The target is a LytTR family DNA-binding domain-containing protein from Aquirufa antheringensis: MFVKDGFLFNRMSLRIKINDILWIKGLGNYSILILKNGRTYTSSRTLKVFELLLKEHGFIRPSKFSLVNLAYVIMPSKTPVSILQLKPTLEKIPVSRRRHAEIANLLLQYNS

The starting binder is a 112-residue nanobody: EVQLVESGGGLVQAGGSLRLSCVASGILVELHPMAWYRQPPGNERDWVATIAGSQTLYADSVKGRFTVSRDNAKNTLYLQMNSLEPEDTATYYCWDVNNLIWGQGTLVTVSS

Folding the sequences together gives this model.
Amino acid sequence: MFVKDGFLFNRMSLRIKINDILWIKGLGNYSILILKNGRTYTSSRTLKVFELLLKEHGFIRPSKFSLVNLAYVIMPSKTPVSILQLKPTLEKIPVSRRRHAEIANLLLQYNS
Amino acid sequence: EVQLVESGGGLVQAGGSLRLSCVASGILVELHPMAWYRQPPGNERDWVATIAGSQTLYADSVKGRFTVSRDNAKNTLYLQMNSLEPEDTATYYCWDVNNLIWGQGTLVTVSS
């Protein structure tokens, strides 16, 4: 359930702040929220649901398997942008080939 | 099975130094992004430092005081902590970013 600046997980006392989400990994019919503190939470919602919920919160979709918080993206130094690298973990998130141009444009808009 | 075992924690006075070790098995530390996190008493786990290939990255609160490194021959990750402050008191964990595997932690207590 989406609440001010975060998510409540179904009847749990857990609130996840949007700014704490590093990225969200899609695995078929469910998603894994990966937080900047290294904690993970599994959700029965699909990645598409999270993409819609986070539409205005600076998240981008580099592939059908990932939704990434732009606040944590290390600005790529080369084109085409085929990989996004995240701080603080330095993990690499692939960008699907058909999304290279769209992601490059979003990165330019975000940092301009 | 991947295992990470931290050691080197202890009690130290403010201004002192400690070197933490994380011995890995089941993975090669040079092939995976590896990170140090810490959990202060009563607080959430926070990122400290990451090493991936030749790249290193540090939290602002430790930059200039802490150094992450590895010894590939011993399959061991290190955290050299200098100029320790009471605010550095925490349980320190190493983390394999790709496999989402944590060690058991080692306690560092910095007394004033």

Residues are numbered sequentially along each chain, without an antibody numbering scheme. The site of interest combines two parts of the target: K25 with much of the I32–T40 stretch, and much of Q85–K92. Both are mainly strand, with loops at K36–N37 and K87–T89.

Nothing here has been measured: every structure and outcome comes from a prediction model. Each candidate is built on the best design so far, the baseline, and compared with it.

## Candidate 1: Q55L

The first replacement puts leucine at Q55 in the binder's CDR2. The starting design has no reliable pose, so the glutamine has no known partners.

In the Q55L variant, the predicted hold on the target is weaker. Its placement is also uncertain, leaving no contacts to explain the drop.

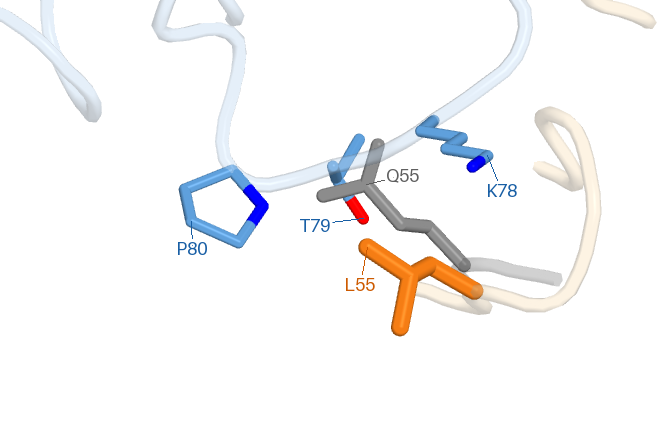
Q55L near target K78, T79 and P80, with the old binder laid onto the new pose, the old side chain gray, the new one orange and target residues blue. Dashes in these pictures mark polar contacts in a single prediction; the discussion ignores those that don't recur across predictions.

## Candidate 2: A52N

Also in CDR2, A52 becomes asparagine, again with no established contacts to go on.

This variant's modelled binding is stronger than the baseline's, and a credible pose appears. N52 packs against target L90 and hydrogen-bonds to its backbone. An amide can pair with exposed backbone as alanine's methyl cannot, which may anchor the loop. A52N is carried forward.

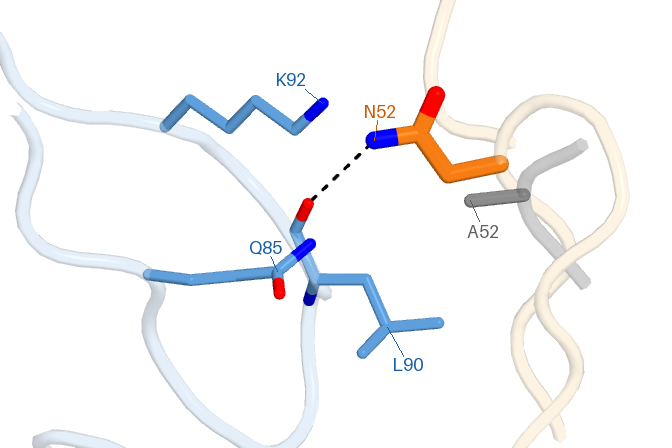
A52N with target Q85, L90 and K92.

## Candidate 3: L57P

Proline replaces L57, a CDR2 residue resting on target P88 and L90.

The prediction for L57P is a regression, and the pose becomes uncertain. Proline has less reach than leucine and constrains the backbone, either of which could unsettle this contact.

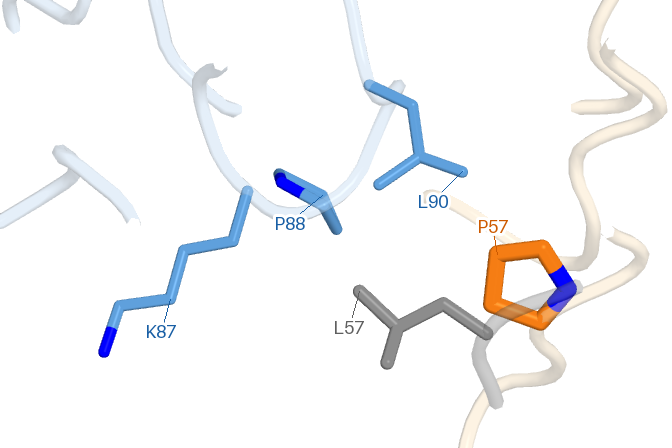
L57P with target K87, P88 and L90.

## Candidate 4: N99D

In CDR3, N99 makes no consistent contact with the target. Here it becomes aspartate.

N99D is expected to make the binder more potent. D99 finds no regular partner either, so contacts don't explain the gain, though a negative charge might suit this lysine-rich target from a distance. N99D joins the baseline.

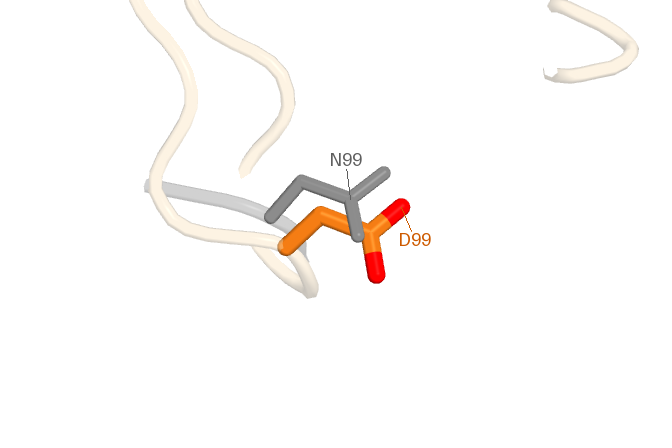
N99D, with no target residue close enough to draw.

## Candidate 5: N52V and Q55T

Two CDR2 residues change together. N52, which holds target L90, becomes valine, and Q55, hydrogen-bonded to target Q85, becomes threonine.

The pair renders the modelled binder far less sticky, with no dependable pose. Valine's side chain cannot hydrogen-bond and threonine may be too short to reach Q85, but the blame can't be assigned to either alone.

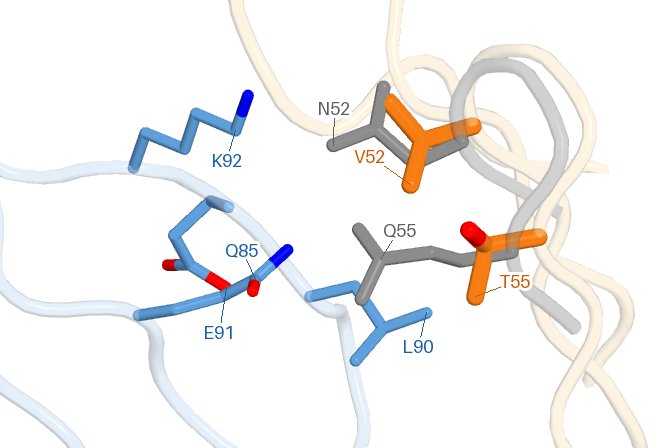
N52V and Q55T with target Q85, L90, E91 and K92.

## Candidate 6: T50Y

The binder's T50, in CDR2, hydrogen-bonds to the backbone of target P88 and lies against T89 and L90. This candidate tries tyrosine.

With T50Y, the computed hold is much weaker and the binder no longer settles convincingly. The ring is probably too large for a spot so close to the target's backbone.

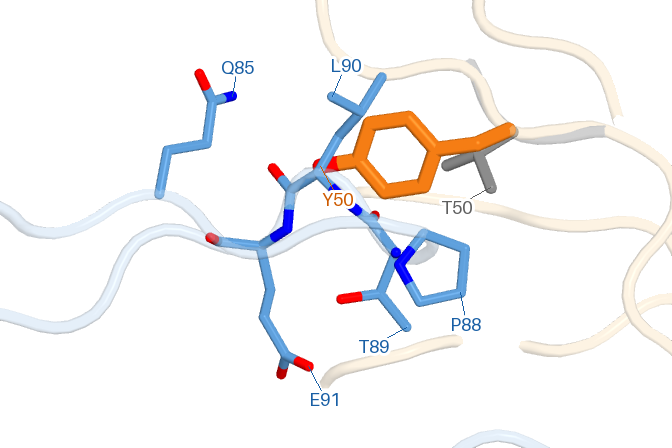
T50Y, laid onto the earlier design's pose, with target P88, T89, L90 and their neighbors.

## Candidate 7: T50S

The same threonine, with its contacts along target P88–L90, now becomes serine.

Predicted binding is far stronger than the baseline's. S50 retains all those contacts, and the binder's framework W47 gains a hydrogen bond to the P88 backbone. Shedding a methyl while keeping the hydroxyl may let the surfaces sit closer. T50S is kept.

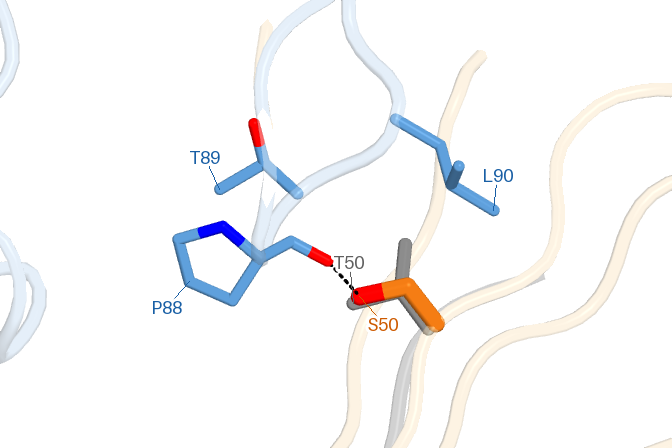
T50S with target P88, T89 and L90.

## Candidate 8: I51T

Next door in CDR2, I51 only grazes target L90. Its replacement is threonine.

I51T is a large step back in the prediction. T51 still grazes L90, and the binder's Q55 now leans on that residue, but the backbone hydrogen bonds from W47 and N52 vanish, as does L57's contact with target K87. This suggests that isoleucine supports the shape of CDR2.

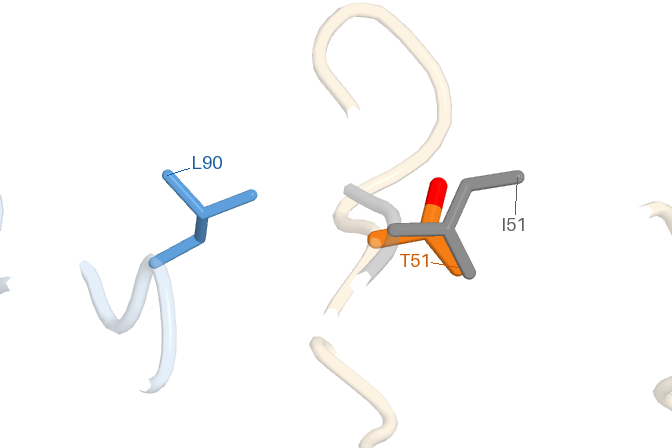
I51T with target L90.

## Candidate 9: V97I

V97 in CDR3 sits against target T89 and E91. Isoleucine lengthens it by one carbon.

V97I is predicted to leave the binder much less potent. I97 touches the same two residues, but W47 loses its bond to target P88. The added bulk may push the partners slightly out of alignment.

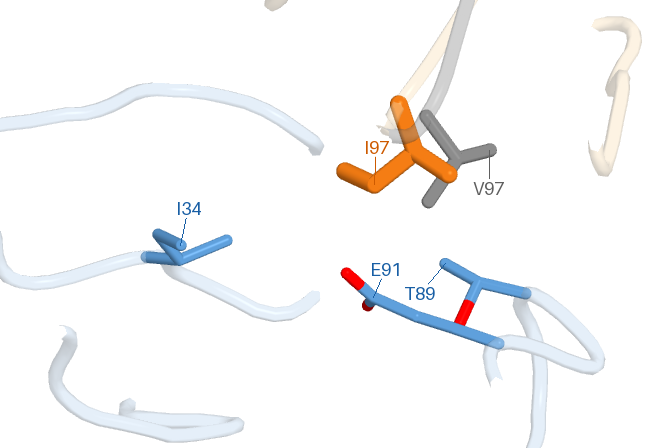
V97I with target I34, T89 and E91.

## Candidate 10: V97S

Now the valine on target T89 and E91 gives way to small, polar serine.

The modelled binder comes out less sticky. S97 loses T89 and only brushes E91, and W47's bond is again absent. With both a larger and a smaller residue faring worse, valine looks well sized for this space.

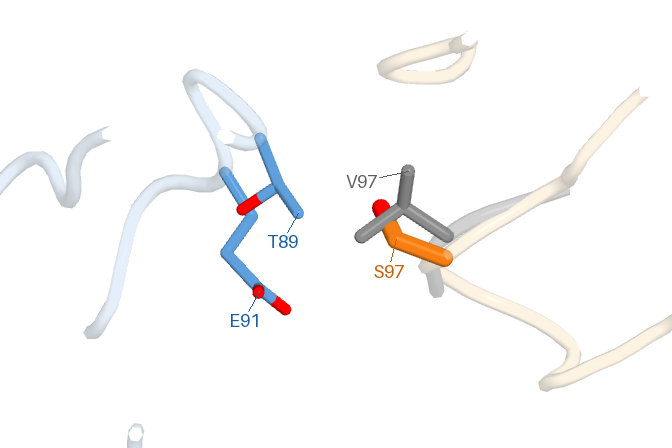
V97S with target T89 and E91.

## Candidate 11: I51Y

Tyrosine takes the place of the binder's I51, which has just a glancing contact with target L90.

In this variant the predicted hold is far weaker, and no clear pose emerges. As with threonine, the likely cause is disturbed packing within the nanobody.

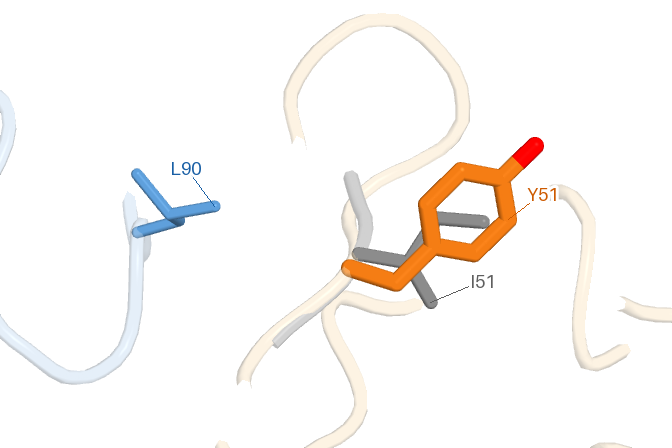
I51Y with target L90.

## Candidate 12: N52G

Glycine removes the side chain of the binder's N52, which packs and hydrogen-bonds at target L90.

Computed binding falls well below the baseline's. G52 hardly meets L90, and both its hydrogen bond and W47's are gone. The binder's P33 and Q55 pick up contacts with L90 without making up the loss, supporting the idea that asparagine is an anchor.

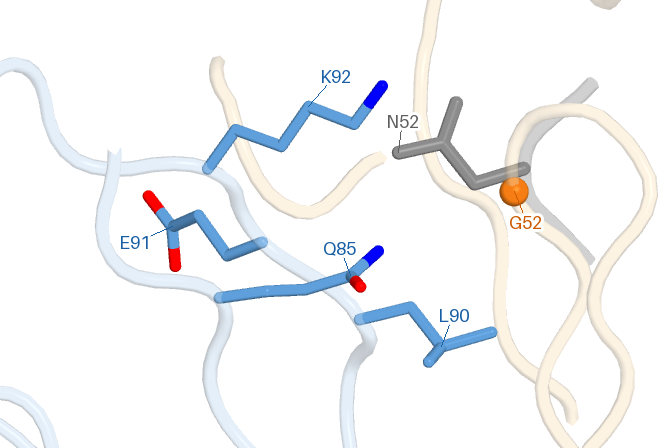
N52G with target Q85, L90, E91 and K92.

## Candidate 13: L100Y

L100 in CDR3 covers target I32, I34 and T40, a largely hydrophobic strand surface. It becomes tyrosine.

The model marks L100Y as a major regression. Y100 keeps I34 and T40 but loses I32. A flat, hydroxyl-tipped ring probably fits these branched side chains less snugly than leucine.

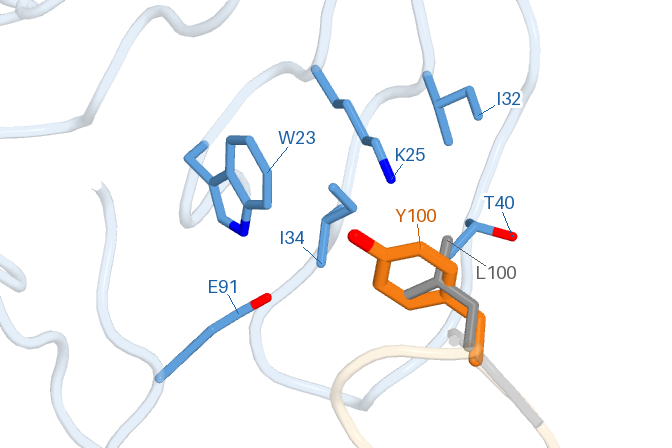
L100Y with target I32, I34, T40 and surrounding residues.

## Candidate 14: S50G

The binder's S50, bonded to the target's P88 backbone and touching T89 and L90, becomes glycine.

S50G is expected to make the binder far less potent, and its pose is no longer reliable. Alongside the other replacements here, this suggests that position 50 needs a hydroxyl on the smallest possible side chain.

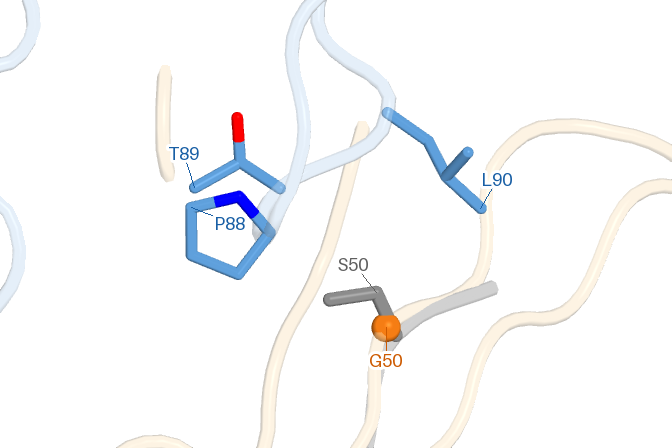
S50G with target P88, T89 and L90.

## Candidate 15: L57Y

In the current baseline, the binder's L57 spans target K87, P88 and L90. Tyrosine is tried here.

The predicted result is a much less sticky binder. Y57 reaches all three residues, yet W47's bond to P88 disappears. The larger ring may shift how the binder sits on the loop.

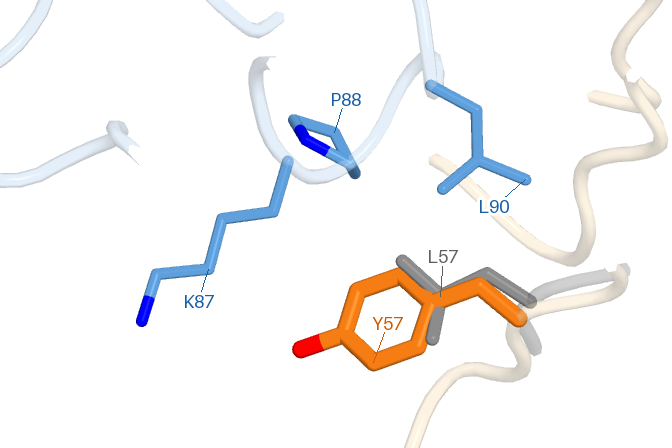
L57Y with target K87, P88 and L90.

## Candidate 16: V29I and L31D

In CDR1, V29 becomes isoleucine and L31 becomes aspartate. Neither original residue consistently touches the target.

With both replacements, the modelled hold is stronger. The new residues make no lasting contacts either, so the interface offers no explanation, and neither can be credited alone. Both enter the baseline.

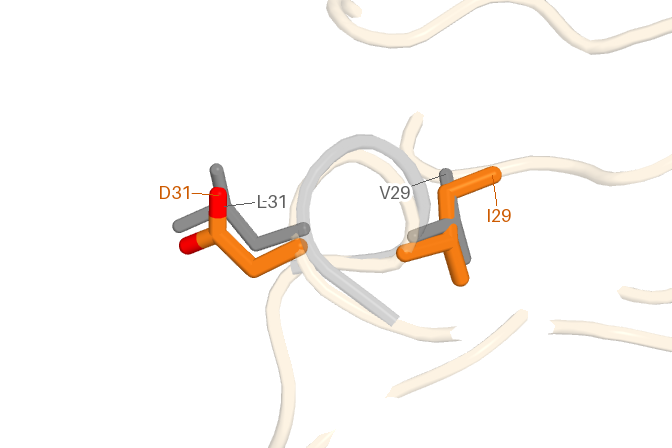
V29I and L31D, with no target residue close enough to draw.

## Candidate 17: L57N

The binder's L57, lying across target K87, P88 and L90, becomes asparagine.

Predicted binding is weaker than the baseline's. N57 hydrogen-bonds to the P88 backbone and still touches L90, but no longer packs against K87 or P88. The new bond apparently does not repay the lost nonpolar contact.

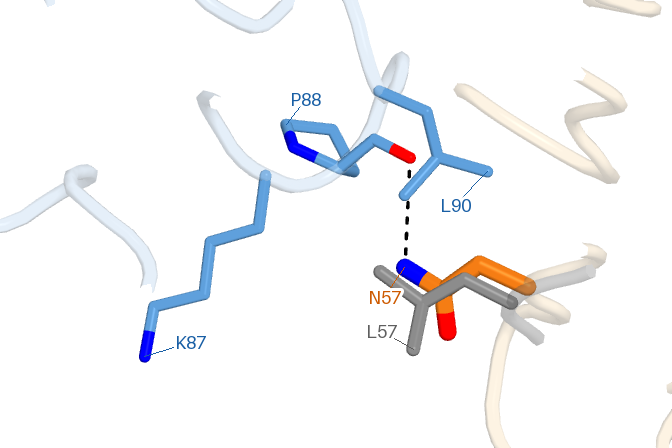
L57N with target K87, P88 and L90.

## What this target wants

The best design is candidate 16, carrying V29I, L31D, T50S, A52N and N99D: EVQLVESGGGLVQAGGSLRLSCVASGILIEDHPMAWYRQPPGNERDWVASINGSQTLYADSVKGRFTVSRDNAKNTLYLQMNSLEPEDTATYYCWDVNDLIWGQGTLVTVSS

Its predicted binding is far better than the start's, though confidence in the interface is only moderate.

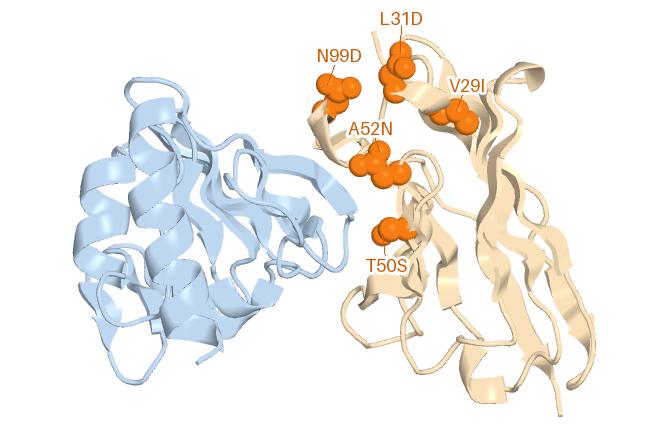
The final complex, with the target pale blue, the binder pale orange and side chains that differ from the start as orange spheres.

The predictions favor a close fit of CDR2 to target P88–L90. That means a small hydroxyl at binder position 50 and an amide at 52, each bonding to target backbone, with leucine at 57 for packing and glutamine at 55 reaching target Q85. Isoleucine at 51 appears to support the loop. In CDR3, they favor valine at 97 against target T89 and E91, and leucine at 100 on I32, I34 and T40.

Untested binder residues complete the modelled interface. Y37 and E44 hydrogen-bond to the target's K36–N37 loop, W95 and W102 cover G38, and P33 meets E91. W47 packs on P88, although its earlier hydrogen bond is not seen in the final model. Away from the contacts, aspartate at 99 and the I29/D31 pair are favored for reasons that remain unclear.

The predictions discourage both extra bulk and excessive trimming: tyrosine at 50, 51, 57 or 100, glycine at 50 or 52, threonine at 51, leucine at 55, proline or asparagine at 57, and isoleucine or serine at 97.